# Fitting a nanobody to a head-tail adaptor protein

How can a binder grip a surface where acidic side chains lie beside aromatic and aliphatic ones? Covering nonpolar groups is favorable, but polar groups stripped of water need new partners. A site on the strands and loops of a head-tail adaptor protein from Pseudomonadota poses this problem for a nanobody. Every structure here, and every gain, loss or tie, is a computational estimate rather than a measurement.

Target: MITLDSIILPDMIWSDEFTWRPVWQRTERTLTQKLFIETGPIHKGRPVTLTDAWVTRATLQQLQTLASTPGTTHTLTLQGQTYTVAWRHTEQALTAEPIKPVTDPDDDDFYSLILRLMVVA

Starting nanobody: EVQLVESGGGVVQPGGSLRLSCVASRIIFRLYSMAWYRQTPGNQRDWLATIRYSGETAYADSVKGRFTVSRDNAKNTVYLQMNSLRPEDTALYYCRDILNNYWGQGTLVTVSS

Numbering runs sequentially along each chain, without an antibody scheme. All replacements are in the binder, and each mutant is made from and compared with the baseline, the best design so far.

## The target's Asp52 patch and nearby strands

In what direction, if any, does Ser33Asn/Glu56Tyr move predicted binding?

Result: Sharply downward, with no reliable pose. In the baseline, binder Ser33 in CDR1 hydrogen-bonds to target Asp52 and Trp54, while binder Glu56 in CDR2 rests against that tryptophan. Either larger side chain could disturb this arrangement.

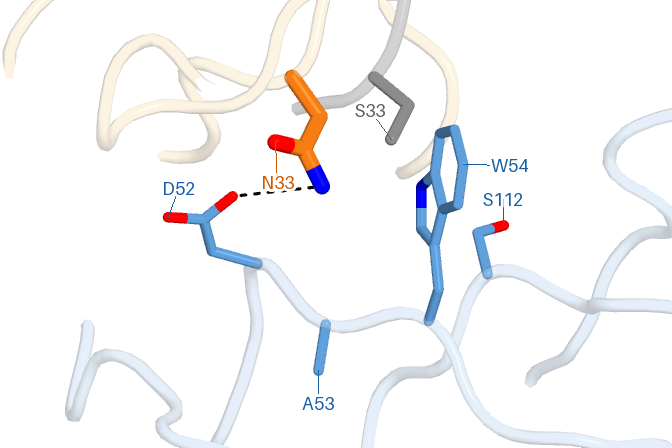
Ser33Asn near target Asp52, Trp54 and Ser112, with the old side chain gray, the new one orange and target residues blue. In every panel, a dashed line is a polar contact in that particular model; the text counts only contacts that most of the models share.

Up, down or flat: predicted binding after Ser33Gly/Glu56Tyr?

Result: Far down, again without a dependable pose. Glycine adds no bulk but removes serine's hydrogen-bonding hydroxyl. Both mutants so far contain Tyr56, so position 33 cannot be blamed alone.

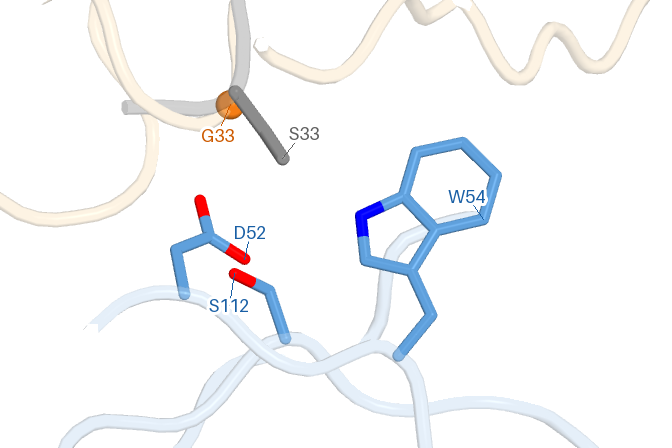
Ser33Gly, laid onto the baseline pose, beside target Asp52, Trp54 and Ser112.

Where does Ser33Ala/Tyr53Pro stand against the baseline in predicted binding?

Result: Far behind, and its placement is uncertain. Alanine also lacks the hydroxyl. In CDR2, proline removes a ring that lies against target Ile13 and Asp52, and it may distort the loop.

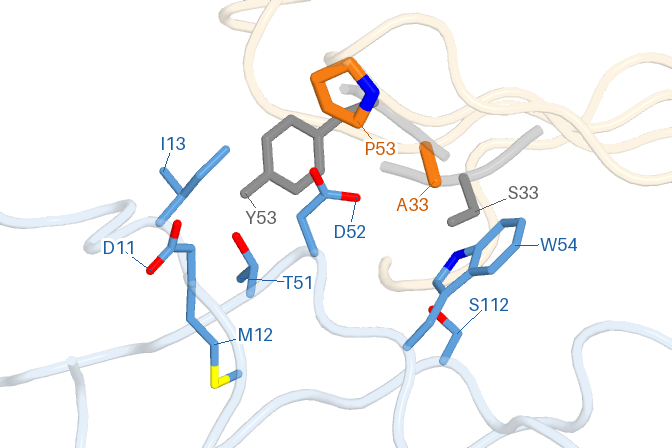
Ser33Ala/Tyr53Pro near target Ile13, Asp52 and Trp54.

What does Thr57Ser/Leu99Met do to predicted binding?

Result: It strengthens it, and this mutant becomes the baseline. Binder position 57 in CDR2 only grazes target Trp54 before and after. In CDR3, Met99 keeps leucine's packing against target Thr95, Ser112, Leu113 and Ile114, but in this model gives up Asp52, Ala96 and Glu97. Flexible methionine may fit these strands more comfortably, though the contacts show no obvious gain and neither replacement is tested alone.

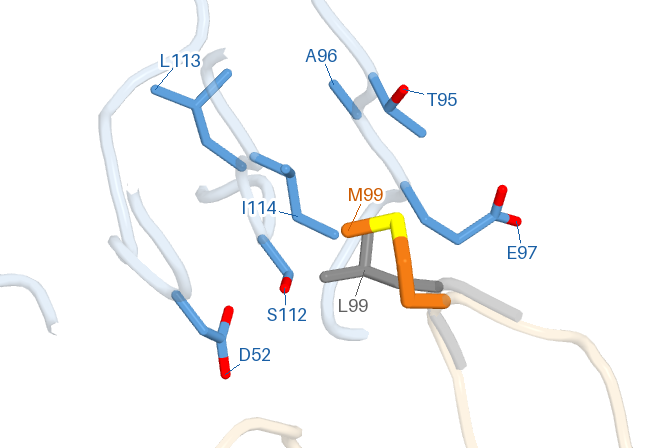
Leu99Met among target Thr95, Ser112, Leu113 and Ile114.

## CDR2 and the target's Trp54 face

Which way, if at all, does Arg52Pro/Tyr53Asp shift modelled binding?

Result: Steeply downward, leaving no credible pose. Binder Arg52 hydrogen-bonds to the backbone of target Asp11 and Asp52 and lies against Trp54. Proline cannot donate those bonds, and the new aspartate brings negative charge to an acidic patch.

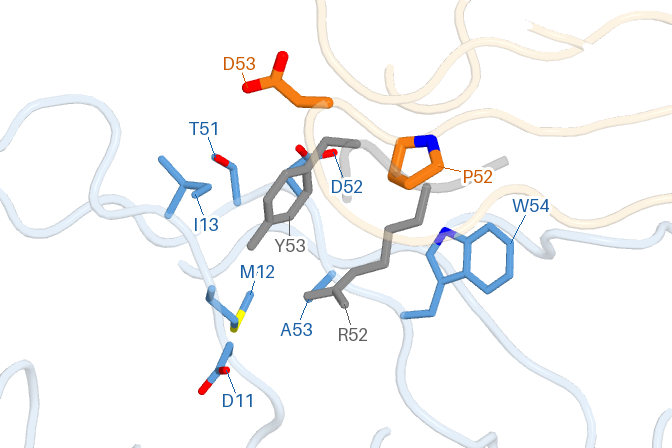
Arg52Pro/Tyr53Asp near target Asp11, Ile13, Asp52 and Trp54.

Is predicted binding up, down or flat after Thr50Tyr/Met99Trp?

Result: Down by a wide margin, with no trustworthy pose. Binder Thr50 in CDR2 fits against target Trp54 and Ile99 and hydrogen-bonds to the latter's backbone. Large rings here and at binder position 99 may crowd surfaces that are already in contact.

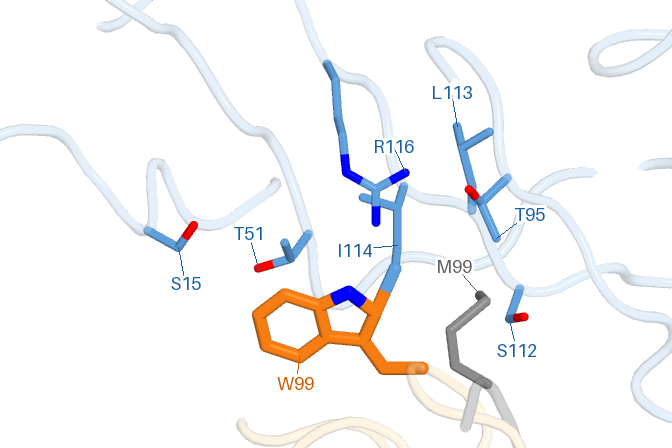
Met99Trp near target Thr95, Ser112, Leu113 and Ile114.

Where do the predictions place Ile51His/Ser57His relative to the baseline?

Result: Far behind, with the pose unresolved. Both original CDR2 residues merely brush target Trp54, so lost contacts explain little. Isoleucine here commonly faces the nanobody's core, where polar histidine could unsettle the loop.

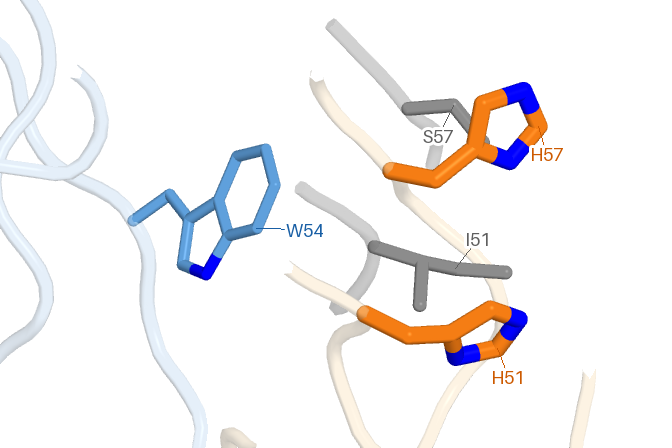
Ile51His/Ser57His beside target Trp54.

What is Ile51Tyr/Ala58Thr expected to do to binding?

Result: It weakens it greatly, and no convincing pose emerges. Binder Ala58 in CDR2, like Ile51, makes only glancing contact, in its case with target Trp54 and Ile99. The contacts offer no explanation, though tyrosine might strain the loop's internal packing.

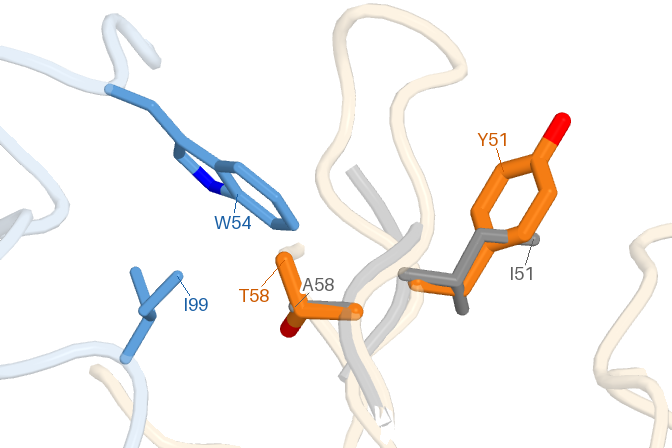
Ile51Tyr/Ala58Thr, laid onto the baseline pose, near target Trp54 and Ile99.

In what direction, if any, does Arg30Thr/Tyr53Asn move computed binding?

Result: It stays about put, so the baseline is kept. Binder position 30 in CDR1 skims target Ile13 either way, and Asn53 trades tyrosine's packing for light contact. Binder Arg52, Ala58 and Ile98 gain packing on target Asp52, Trp54 and Ile99, respectively, which may compensate. The ring appears dispensable in this setting.

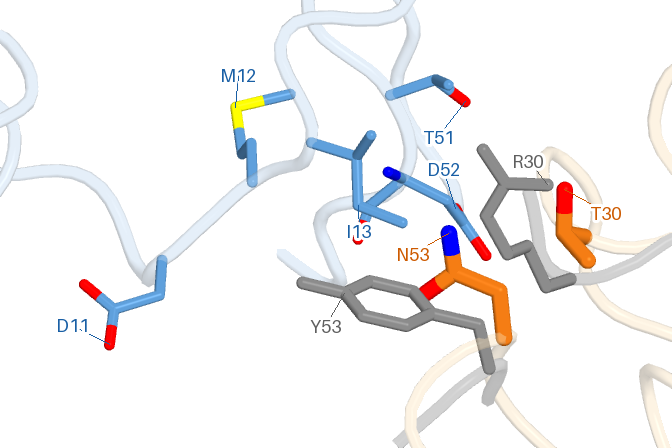
Arg30Thr/Tyr53Asn near target Ile13, Thr51 and Asp52.

## CDR1 and its neighbors

Up, down or flat: modelled binding after Ser33Asn/Tyr53Val?

Result: Far down, without a reliable pose. Both replacements alter partners of target Asp52. Asparagine can hydrogen-bond but may be too long for serine's place. This time Tyr56 is absent, which adds to the suspicion on position 33, although valine could contribute.

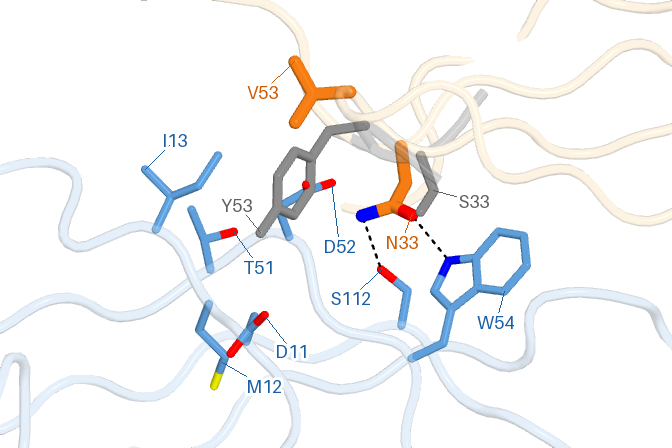
Ser33Asn/Tyr53Val near target Ile13, Asp52 and Trp54.

Where does Ser33Lys/Arg96Lys stand against the baseline in expected binding?

Result: Far behind, with no settled pose. Binder position 96 in CDR3, which only grazes target Glu97 in the baseline, keeps its charge. Lys33 might seem a good partner for target Asp52, but its long chain probably cannot reproduce serine's close hydrogen bonds.

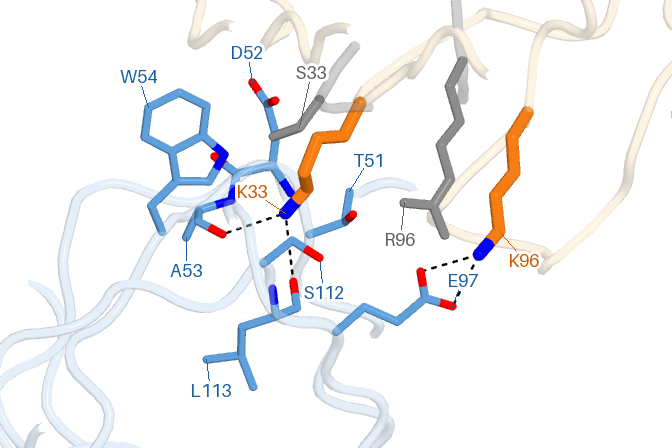
Ser33Lys/Arg96Lys near target Asp52, Trp54 and Glu97.

What does Phe29Tyr/Ala58Met do to modelled binding?

Result: It strengthens it, and both replacements join the baseline. Binder Met58 packs against target Ile99 and Lys100, plausibly covering nonpolar surface beyond alanine's reach.

Binder position 29 makes no lasting contact before or after, yet CDR1's contacts shift. Tyr32 settles against target Ile13, Thr51 and Asp52, while Leu31 releases target Ile13 and Ser15. Framework Trp47 also loses a hydrogen bond to the target's Ile99 backbone. Either replacement could contribute to the net gain.

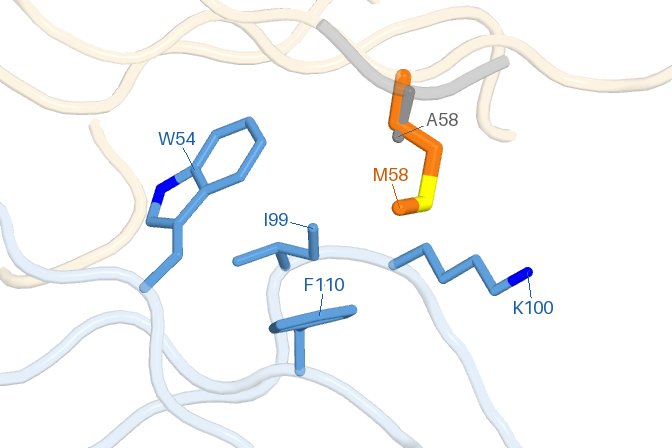
Ala58Met near target Trp54, Ile99 and Lys100.

## The target's Ile99 loop and acidic strands

Which way, if at all, does Thr50Leu/Ile51Leu shift predicted binding?

Result: Sharply downward, with no dependable pose. Leu50 lacks a hydroxyl to hydrogen-bond with the target's Ile99 backbone. Leu51 changes the branching of a residue that only brushes target Trp54 and may mainly support CDR2.

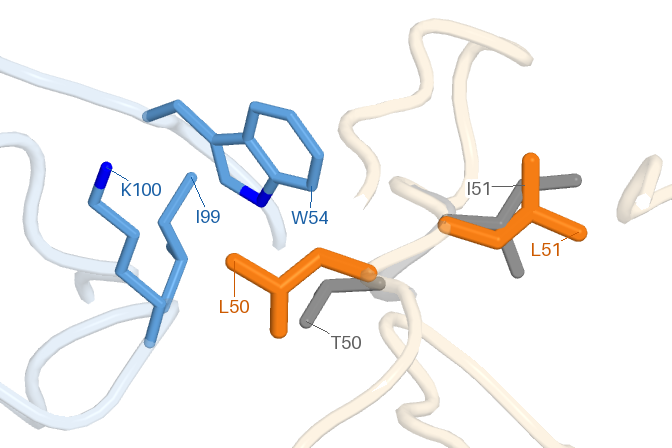
Thr50Leu/Ile51Leu, laid onto the baseline pose, near target Trp54, Ile99 and Lys100.

Is computed binding up, down or flat after Tyr53Asp/Ile98Val?

Result: Down. Binder Asp53 retains tyrosine's packing and backbone hydrogen bond, but puts its carboxylate near target Asp52, where repulsion is likely. In CDR3, the shorter Val98 exchanges packing on target Glu97 and Ile99 for faint contacts. Both effects could matter.

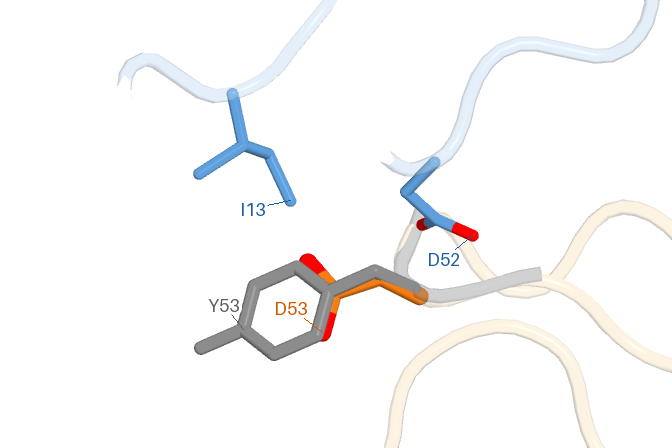
Tyr53Asp beside target Ile13 and Asp52.

Where do the predictions put Ser33Asp/Ser57Tyr relative to the baseline?

Result: Far behind. Binder Asp33 keeps the hydrogen bonds that serine makes in this baseline to target Trp54 and Ser112, but replaces those to Asp52 with a meeting of like charges. Binder Tyr32 also loses its packing, although Arg52 gains some on target Asp52. Tyr57 still only grazes target Trp54, making Asp33 the likelier cause.

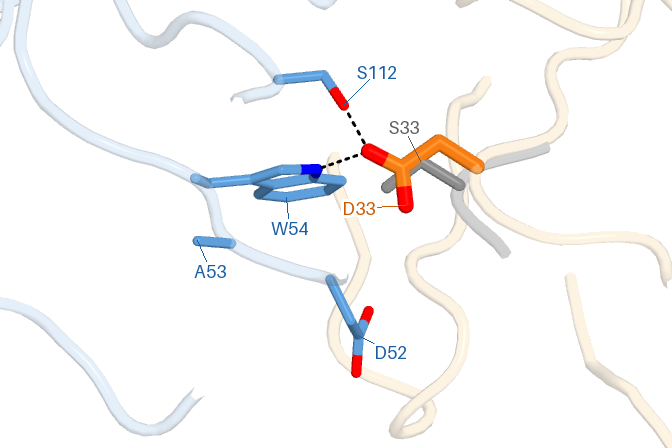
Ser33Asp near target Asp52, Trp54 and Ser112.

What is Thr50Ile/Tyr53Lys predicted to do to binding?

Result: It weakens it. Binder Ile50 preserves packing on target Trp54 and Ile99 but loses the hydrogen bond, suggesting that threonine's hydroxyl matters. Lys53 keeps its backbone hydrogen bond to target Asp52 but stops packing against it, despite their opposite charges. Binder Tyr37 picks up a bond to the target's Ile99 backbone, while binder Ser33 loses its bond to target Ser112 and binder Glu56 leaves target Trp54.

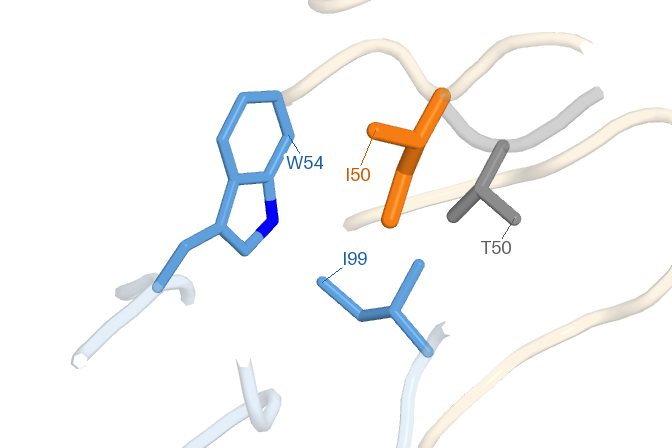
Thr50Ile beside target Trp54 and Ile99.

In what direction, if any, does Met58Ala/Met99Val move expected binding?

Result: Steeply downward. Binder Ala58 gives up the packing on target Ile99 and Lys100. Val99 still meets target Thr95, Ser112 and Ile114, but misses Ala96, Glu97 and Leu113, which methionine covers in this baseline. Binder Ser33 also loses its backbone hydrogen bond to target Asp52. Shortening both side chains probably loosens the fit, though their shares cannot be separated.

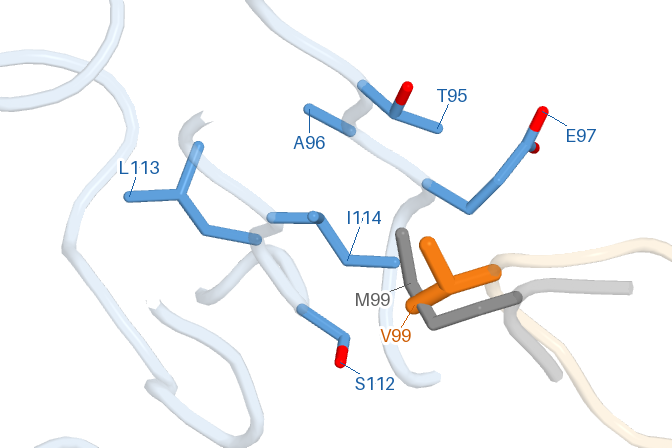
Met99Val near target Thr95, Ala96, Glu97, Ser112, Leu113 and Ile114.

## What this target wants from a binder

The best design carries Phe29Tyr/Thr57Ser/Ala58Met/Leu99Met. It is predicted to bind far better than the starting nanobody, with moderate confidence in its interface.

Final nanobody: EVQLVESGGGVVQPGGSLRLSCVASRIIYRLYSMAWYRQTPGNQRDWLATIRYSGESMYADSVKGRFTVSRDNAKNTVYLQMNSLRPEDTALYYCRDIMNNYWGQGTLVTVSS

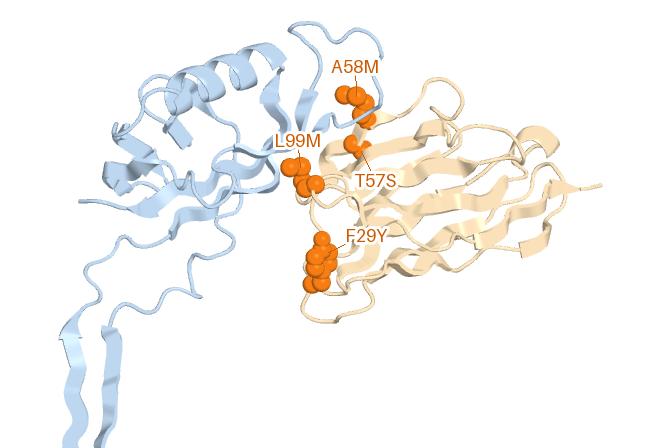
The final complex, with the target pale blue, the binder pale orange and side chains that differ from the start as orange spheres.

Replacements come in pairs, so preferences at single positions are inferences. The predictions favor small hydroxyl-bearing residues at the polar center: binder Ser33 for target Asp52, Trp54 and Ser112, and binder Thr50 for the target's Ile99 backbone. Binder Arg52 adds hydrogen bonds to the backbone of target Asp11 and Asp52.

Around that center, they favor long, flexible, nonpolar side chains: binder Met58 against target Ile99 and Lys100, and binder Met99 across the target strands bearing Thr95 and Ile114. Binder Tyr32, Trp47, Tyr53, Glu56 and Ile98 complete the packing, though asparagine appears tolerable at 53.

The predictions argue against negative charge near target Asp52, proline at binder positions 52 and 53, large rings at 50 and 99, and shortening both methionines. Binder Ile51 also seems best kept, despite its slight contact with the target.